What part of the target does the binder cover? The target is a PfkB family carbohydrate kinase from Pseudomonadota, and the sequence used here may be only one domain of it. The binder lies along an exposed strand of the target, Arg164 to Asp168, and over the neighboring helix that carries Lys41, Asn44, Val45, Cys48 and Leu49. Greasy spots such as Pro135, Leu166 and Leu174 sit among charged ones: Arg164 and Arg167 are positive, Asp15 and Asp168 negative.

Target sequence: MSLQAITVTLNPAIDQTIQLEHLQPGAVHRASSVRNDAGGKGINVAACLADWGSQVAALGVLGVGNAGVFKALFRERGIADHCQRVAGETRTNLKLVDARSNDTTDINLPGLRLGPAHLQGVADHLAPLLRPGLPVVLSGSLPAGLPDDRWLALPAQASAARARVLRDPSGMPLA

What does the binder bring to that surface? It is a small protein of 71 residues, with two strands and a long helix in contact with the target. Its second strand pairs with the target's exposed strand: the binder's Glu28 and Ile30 form backbone hydrogen bonds with the target's Arg167 and Val165. Its helix lies across Pro135, Leu166 and the target's own helix.

Starting binder sequence: GLRIRPFALEITFKDKNGRRRKRIKEFEYIYNDDDDDDDDDDEARIRRIAKFYARAQLRKAGATDIRIRLL

How sure is any of this? Every structure here is computed, and wherever this text speaks of better or worse binding, it reports a computer's prediction and not a measurement. Each round tests one or two substitutions on the current lead, which at first is the starting design.

## Lys25 and Ala54

What if valine stands in place of Lys25 and serine in place of Ala54? Lys25, on the binder's second strand, forms a salt bridge with the target's Asp168 and lies against Leu174, though it also sits near the like-charged Lys41. Ala54, on the helix, only grazes Leu174. Does this pair of substitutions render the binder less effective at binding the target?

No; the prediction is equally effective, and the current lead stays as it is. Val25 now rests against the target's Met172, and Ser54 has no lasting contact. Losing a salt bridge while also leaving a like-charged neighbor may roughly cancel out, though two changes were made at once.

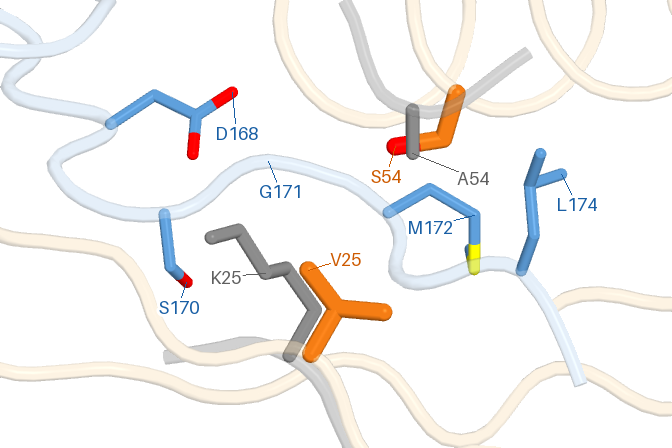
Close-up of valine in place of Lys25 and serine in place of Ala54, with the old side chains gray, the new ones orange and target residues including Asp168, Met172 and Leu174 blue. In every panel, a dashed line is a polar contact in that particular model; the text counts only contacts that most of the models share.

## Tyr31

What if arginine takes the place of Tyr31? This tyrosine sits on the binder's second strand and makes only slight contact with the target's Ser159, Ala163 and Arg164. Would the variant outcompete the current lead for the target?

Yes, plausibly it would: it is predicted to bind better, and it becomes the current lead, so Arg31 is carried forward. The new side chain lies against the target's Arg164, which gives it more contact than the tyrosine had. Yet both residues are positive, which should count against the pairing, so the contacts explain the gain only in part.

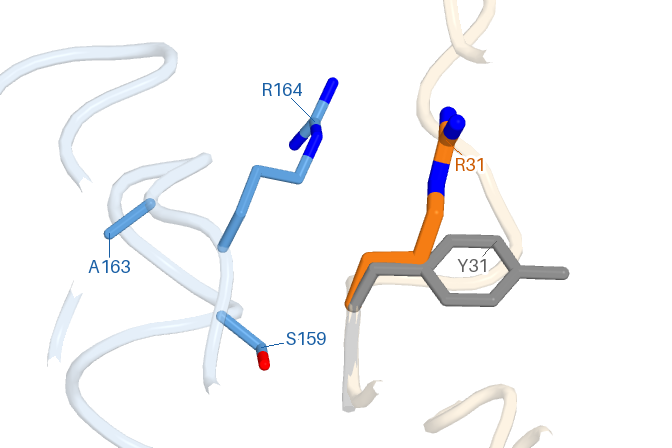
Close-up of arginine in place of Tyr31, with the target's Ser159, Ala163 and Arg164.

## Glu26 and Phe27

What if alanine replaces Glu26 and tyrosine replaces Phe27? Glu26 merely brushes the target's Asp168 and Pro169. Its neighbor Phe27 lies against Leu166 and Asp168. Would it be possible to say how binding shifts, if at all, with this variant?

It shifts sharply downward in the prediction, and the current lead stays. Oddly, the contacts at the two positions hardly change: Ala26 brushes the same two residues and Tyr27 touches the same pair as before. The losses appear nearby, where the binder's Tyr29 gives up a hydrogen bond to the target's Arg164 and Arg31 moves off that same residue. Tyrosine's added polar hydroxyl may suit the greasy Leu166 poorly, but this round cannot say which substitution does the harm.

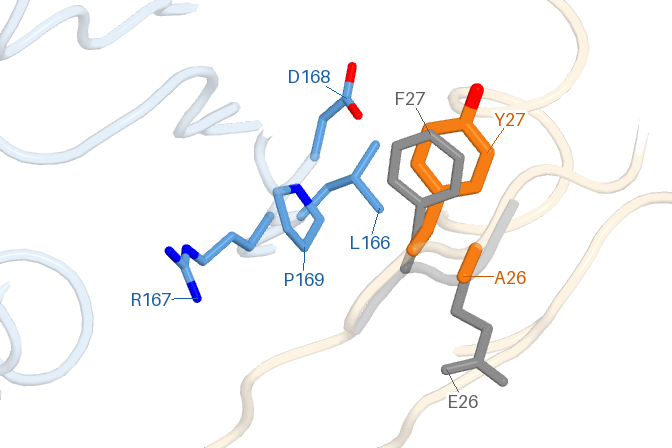
Close-up of tyrosine in place of Phe27 and alanine in place of Glu26, with the target's Leu166, Arg167, Asp168 and Pro169.

## Tyr29

What if phenylalanine stands in place of Tyr29, a substitution that removes a single hydroxyl group? On the binder's second strand, Tyr29 lies against the target's Arg164 and hydrogen-bonds to it. Does the change render the binder less effective at binding the target?

Yes, much less effective, according to the prediction, and the current lead stays. Phe29 keeps only a light touch on Val165, and the binder's Arg31 also loses its hold on Arg164. The likely reason is the missing hydroxyl: without it, phenylalanine cannot make the side-chain hydrogen bond to Arg164.

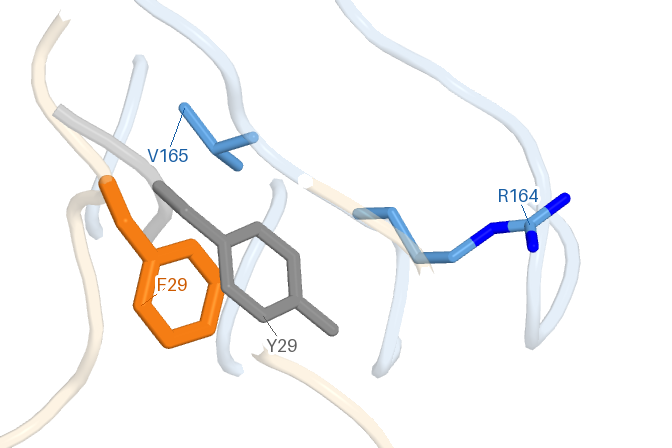
Close-up of phenylalanine in place of Tyr29, with the target's Arg164 and Val165.

## Lys25 again

What if the replacement for Lys25 keeps the positive charge, as arginine does? In the current lead, Lys25 forms a salt bridge with the target's Asp168, hydrogen-bonds to Ser170 and rests against Leu174. Would the arginine variant outcompete the current lead?

No, plausibly it would lose; the model ranks it worse, and the current lead stays. Arg25 still touches Ser170 and Leu174 and gains a hydrogen bond to the backbone of Met172, but it gives up the salt bridge and ends up near the like-charged Lys41. The lost salt bridge alone is a weak explanation, since valine lacked it too and came out even in its paired test. Arginine's greater bulk, with its charge near Lys41, fits both results better.

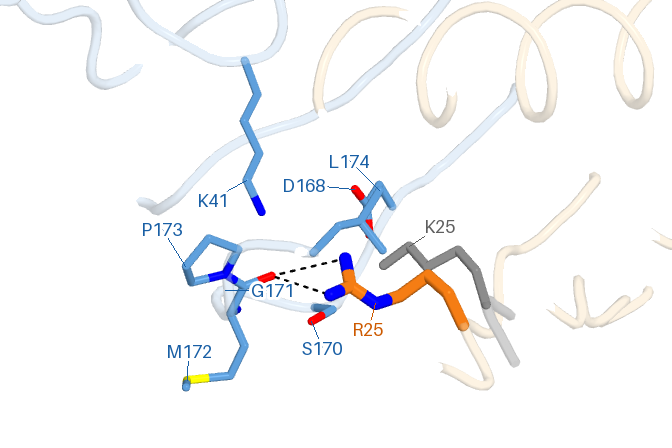
Close-up of arginine in place of Lys25, with target residues including Lys41, Asp168, Met172 and Leu174.

## Phe52 and Tyr53

What if isoleucine replaces Phe52 and histidine replaces Tyr53? Both sit on the binder's helix. Phe52 nestles against the target's Cys48, Leu49 and Trp52, while Tyr53 touches Lys41, Val45, Val137 and Asp168 and hydrogen-bonds to Asp168. How does binding shift, if at all?

It doesn't shift, as far as the prediction can tell, and the current lead stays. Ile52 keeps Cys48 and Leu49 but leaves Trp52. His53 touches Val45, Ser139 and Asp168, with its hydrogen bond now going to Ser139. One polar contact may simply make up for another, although a gain at one position could also be hiding a loss at the other.

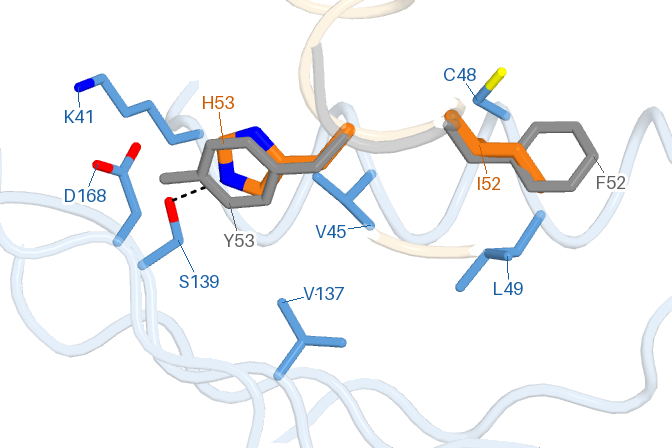
Close-up of histidine in place of Tyr53 and isoleucine in place of Phe52, with target residues including Val45, Cys48, Leu49, Ser139 and Asp168.

## Leu2 and Tyr29

What if isoleucine replaces Leu2 while glycine replaces Tyr29? Leu2, on the binder's first strand, rests against the target's Ala156. Tyr29 has the contact and hydrogen bond with Arg164 already described. Does this pair render the binder less effective?

Yes, far less effective by prediction, and the current lead stays. Ile2 still rests against Ala156, but Gly29 has no side chain to offer and only skims Val165. The binder also settles in a shifted position, and its Arg31 and Asp35 both lose their contacts with Arg164. The loss of tyrosine's side chain is the likely cause, in line with the phenylalanine result, though this round does not test it alone.

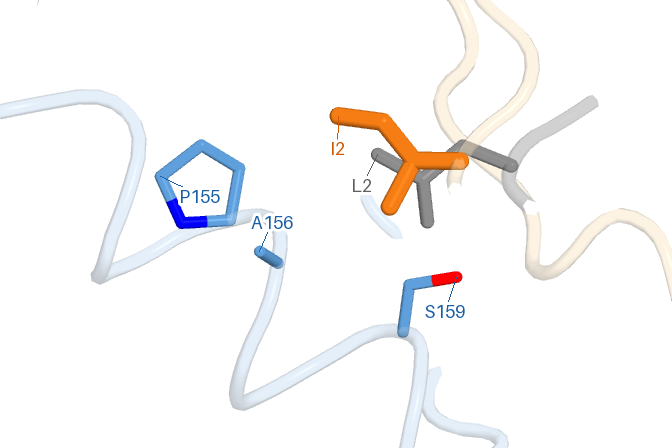
Close-up of isoleucine in place of Leu2, with the target's Pro155, Ala156 and Ser159.

## Phe7 and Arg45

What if methionine replaces Phe7 and serine replaces Arg45? Phe7, on the first strand, lies against the target's Leu166. Arg45, on the helix, hydrogen-bonds to the backbone of Gly133 and covers Pro135. Would this variant outcompete the current lead?

No, plausibly it would lose, since it is predicted to bind worse; the current lead stays. Met7 has only a loose hold on Leu166. Ser45 turns to Arg164 and hydrogen-bonds to it, while the binder's Tyr29 and Arg31 lose their contacts with that residue. Weaker cover over Leu166 may be part of the reason, but the two substitutions cannot be separated here.

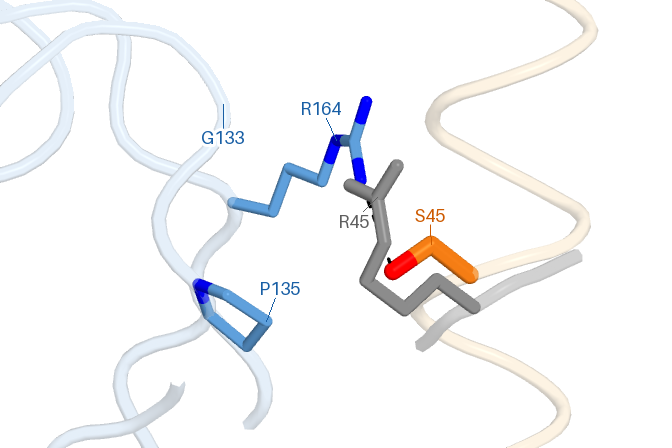
Close-up of serine in place of Arg45, with the target's Gly133, Pro135 and Arg164.

## Asp42

What if alanine takes the place of Asp42? This aspartate, on the binder's helix, touches the target's Arg164 and forms a salt bridge with it. Would it be possible to say how binding shifts?

It doesn't shift in the prediction, and the current lead stays. Ala42 still touches Arg164, without the salt bridge. The binder's Asp35 now lies against Arg164 as well, so another negative charge close by may make Asp42 dispensable.

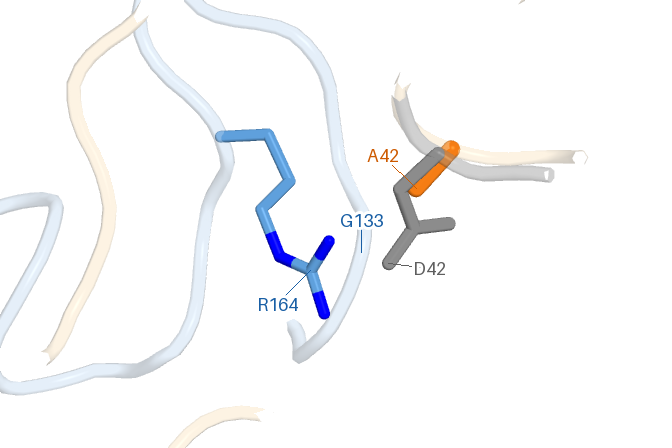
Close-up of alanine in place of Asp42, with the target's Gly133 and Arg164.

## Lys16 and Phe52

What if arginine replaces Lys16 and valine replaces Phe52? Lys16 sits in a loop and scarcely reaches the target's Thr104. Phe52 has the same three neighbors as before: Cys48, Leu49 and Trp52. Does the pair render the binder less effective at binding the target?

No, more effective: the prediction ranks it better, and it becomes the current lead, with Arg16 and Val52 both carried forward. Arg16 lies against Thr104 and forms a salt bridge with Asp106. Val52 keeps Cys48 and Leu49 but leaves Trp52. The new pairing of opposite charges is a plausible source of the gain, yet the two substitutions arrived together and neither can be given the credit.

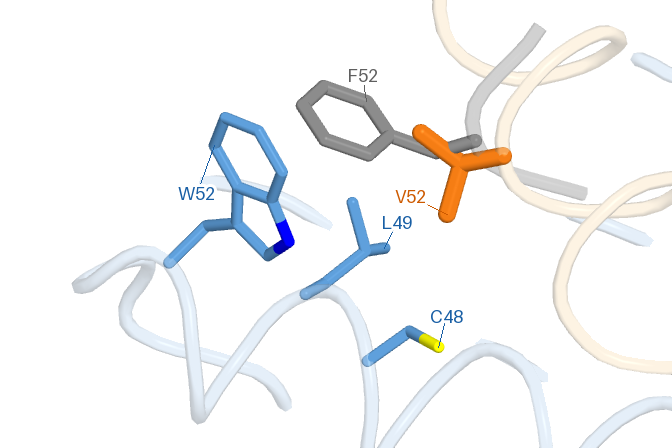
Close-up of valine in place of Phe52, with the target's Cys48, Leu49 and Trp52.

## Ile11 and Asn32

What if arginine replaces Ile11 and serine replaces Asn32? Ile11, on the first strand, rests against the target's Leu174. Asn32, at the far end of the second strand, rests against Ser159. Would this variant outcompete the current lead?

No, plausibly it would lose by a wide margin, and the current lead stays. Arg11 still touches Leu174 and even hydrogen-bonds to its backbone, while Ser32 has only faint contact with Ser159 and Arg162. A charged side chain may be a poor partner for greasy Leu174, but the shorter Ser32 could share the blame.

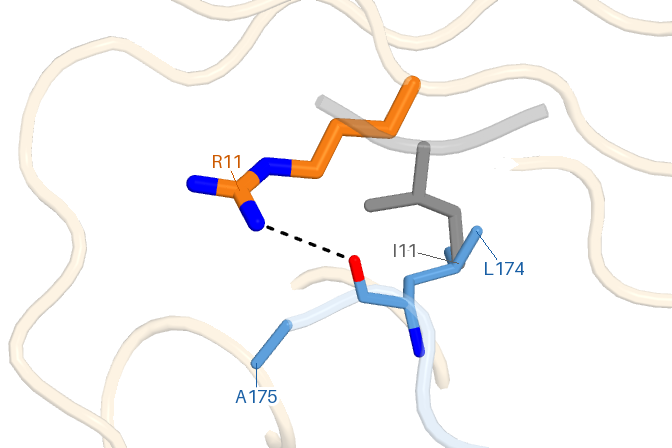
Close-up of arginine in place of Ile11, with the target's Leu174 and Ala175.

## Ile46

What if valine, one carbon shorter, replaces Ile46? This helix residue touches the target's Pro135, Arg164 and Leu166. How does binding shift, if at all?

It doesn't shift, the prediction says, and the current lead stays. Val46 keeps Leu166 but no longer reaches Pro135 or Arg164. It remains greasy where it meets Leu166, which may be enough.

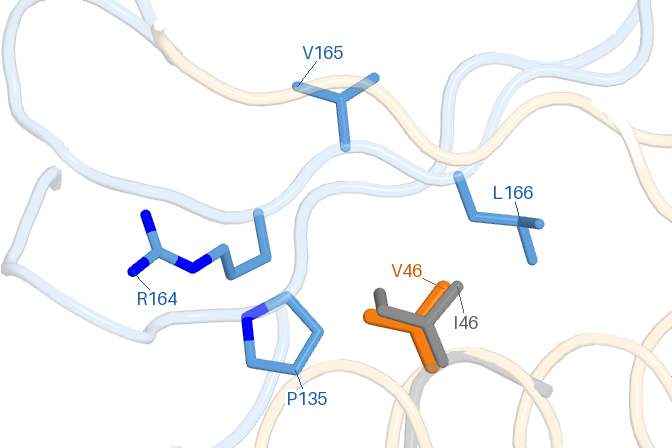
Close-up of valine in place of Ile46, with target residues including Pro135, Arg164 and Leu166.

## Ala50

What if serine takes the place of Ala50, a helix residue resting against the target's Leu166? Does the substitution render the binder less effective?

No; it is predicted to be equally effective, and the current lead stays. Ser50 rests against Leu166 just as alanine did. Serine is nearly as small, so it probably fits the same space.

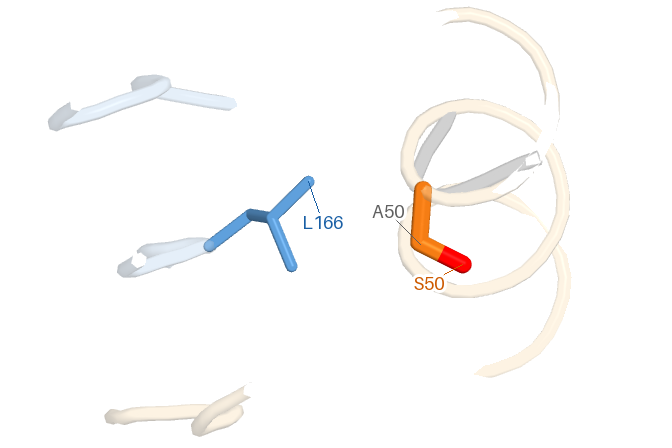
Close-up of serine in place of Ala50, with the target's Leu166.

## Glu26 alone

What if aspartate replaces Glu26, with Phe27 left untouched? Glu26 still only skims the target's Asp168 and Pro169. Would the aspartate variant outcompete the current lead?

Plausibly not; the two look evenly matched in the prediction, and the current lead stays. Asp26 skims the same two residues. The charge is unchanged and the contact was slight to begin with, so little is likely to depend on the side chain's length.

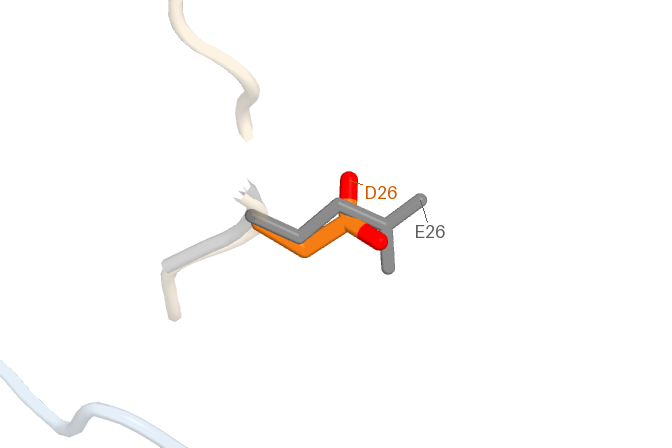
Close-up of aspartate in place of Glu26, where no target residue is close enough to be drawn.

## Asp39

What if histidine replaces Asp39? This loop residue has only a passing contact with the target's Arg164. How does binding shift, if at all?

It doesn't shift in the model, and the current lead stays. His39 has no lasting contact with the target. With so little contact there before, there was probably little to lose.

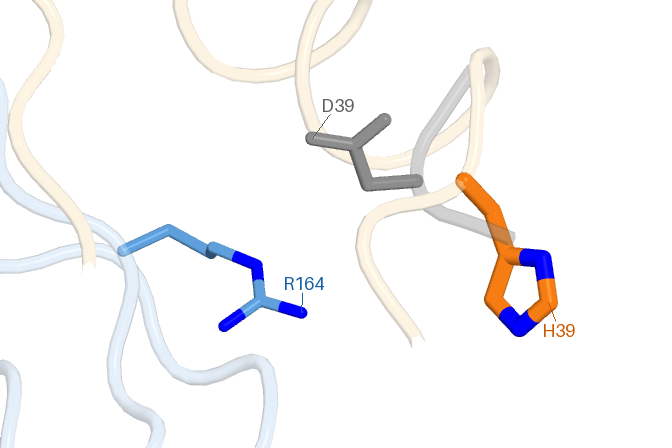
Close-up of histidine in place of Asp39, with the target's Arg164.

## Arg45 alone

What if glutamate replaces Arg45, reversing its charge? Arg45 hydrogen-bonds to the backbone of the target's Gly133 and covers Pro135. Does the substitution render the binder less effective?

No; equally effective, by prediction, and the current lead stays. Glu45 barely reaches Pro135, and the hydrogen bond to Gly133 is gone. Neither the positive charge nor that bond seems to be essential here.

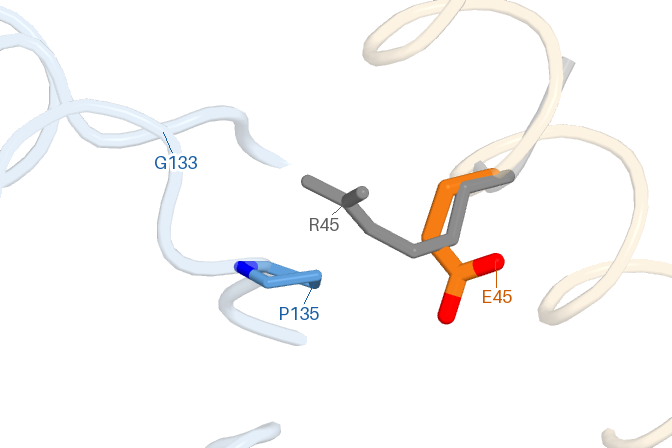
Close-up of glutamate in place of Arg45, with the target's Gly133 and Pro135.

## Glu28 and Lys60

What if aspartate replaces Glu28 and arginine replaces Lys60? Glu28 pairs with the target's Arg167 through its backbone and through a salt bridge, and it touches Pro169. Lys60, on the helix, forms a salt bridge with Asp15 and hydrogen-bonds to Asn44 and to the backbone of Ala38. Would this variant outcompete the current lead?

Plausibly not; they are predicted to be evenly matched, and the current lead stays. Asp28 keeps both links to Arg167 and loses only Pro169, while Arg60 keeps every contact the lysine had. Each substitution preserves the charge, which probably explains the tie.

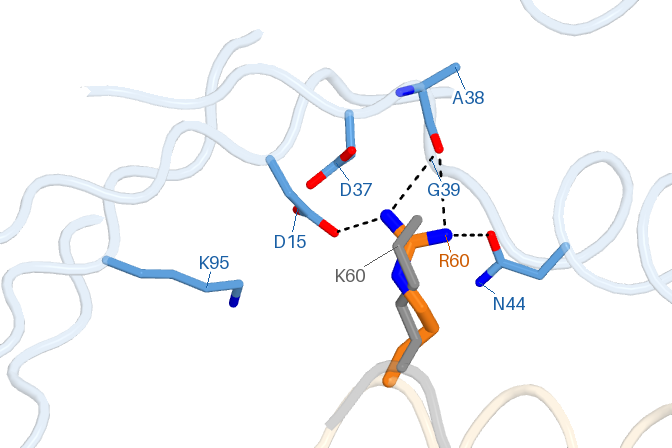
Close-up of arginine in place of Lys60, with target residues including Asp15, Ala38 and Asn44.

## Leu2 and Lys60

What if methionine replaces both Leu2 and Lys60? Leu2 rests against the target's Ala156, and Lys60 has the polar contacts just described. How does binding shift, if at all?

It doesn't shift, according to the prediction, and the current lead stays. Met2 touches Pro155 as well as Ala156. Met60 keeps contact with Asn44 but loses the salt bridge and the other hydrogen bonds. The extra contact at one end may offset the loss at the other, though the pair cannot show this.

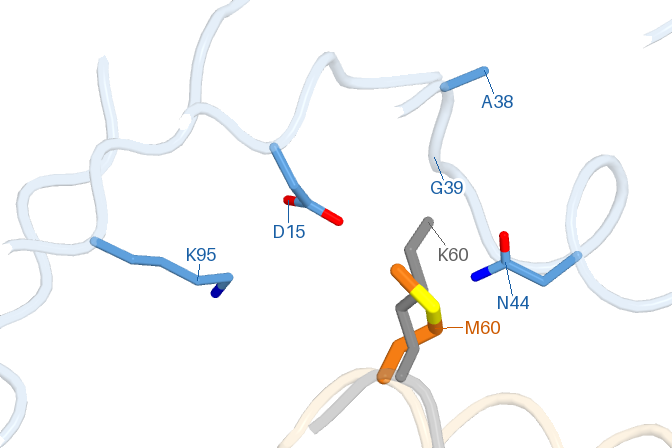
Close-up of methionine in place of Lys60, with target residues including Asp15, Ala38 and Asn44.

## The overall best

Which design comes out on top? It is the lead set by arginine in place of Lys16 and valine in place of Phe52, which also carries arginine in place of Tyr31. It is predicted to bind far better than the starting design.

Overall best binder sequence: GLRIRPFALEITFKDRNGRRRKRIKEFEYIRNDDDDDDDDDDEARIRRIAKVYARAQLRKAGATDIRIRLL

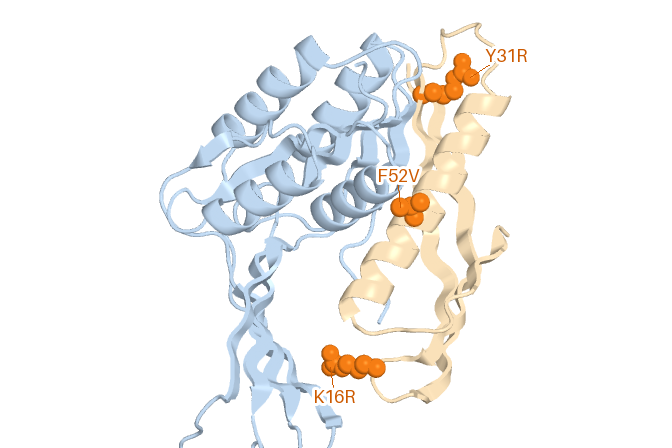
The whole final complex, with the target in pale blue, the binder in pale orange and the side chains that differ from the start as orange spheres.

## What this target wants

Which positions carry the interface? The predictions point most firmly to the binder's Tyr29, beside the target's Arg164. Phenylalanine alone brought a large loss there, and glycine did the same in company with another change. They favor keeping tyrosine, with both its ring and its hydroxyl.

Where should the binder stay greasy? Phe7 and Phe27 face Leu166, and Ile11 faces Leu174. Variants that changed these residues fell, though always with a second substitution, so keeping them is prudent rather than proven. Small trims nearby, valine at 46 or serine at 50, look harmless. Position 52 accepts a smaller greasy residue against Cys48 and Leu49.

Where does charge help? Arginine at 31 is favored on its own evidence, despite its positive neighbor. Arginine at 16, near Asp106, is promising but was tested only together with Val52. An acid at 28 suits Arg167, and aspartate seems to serve as well as glutamate. At 25, lysine is a better choice than arginine.

Where is there freedom? Positions 26, 39, 42 and 45 each accepted a lone substitution without a predicted cost, although only aspartate was tried alone at 26. Position 60 looks tolerant too, but only in paired tests.

What should be avoided? Above all, removing Tyr29's hydroxyl; then, with less certainty, placing polar or charged groups against Leu166 and Leu174, or a bulkier positive side chain at position 25, near Lys41.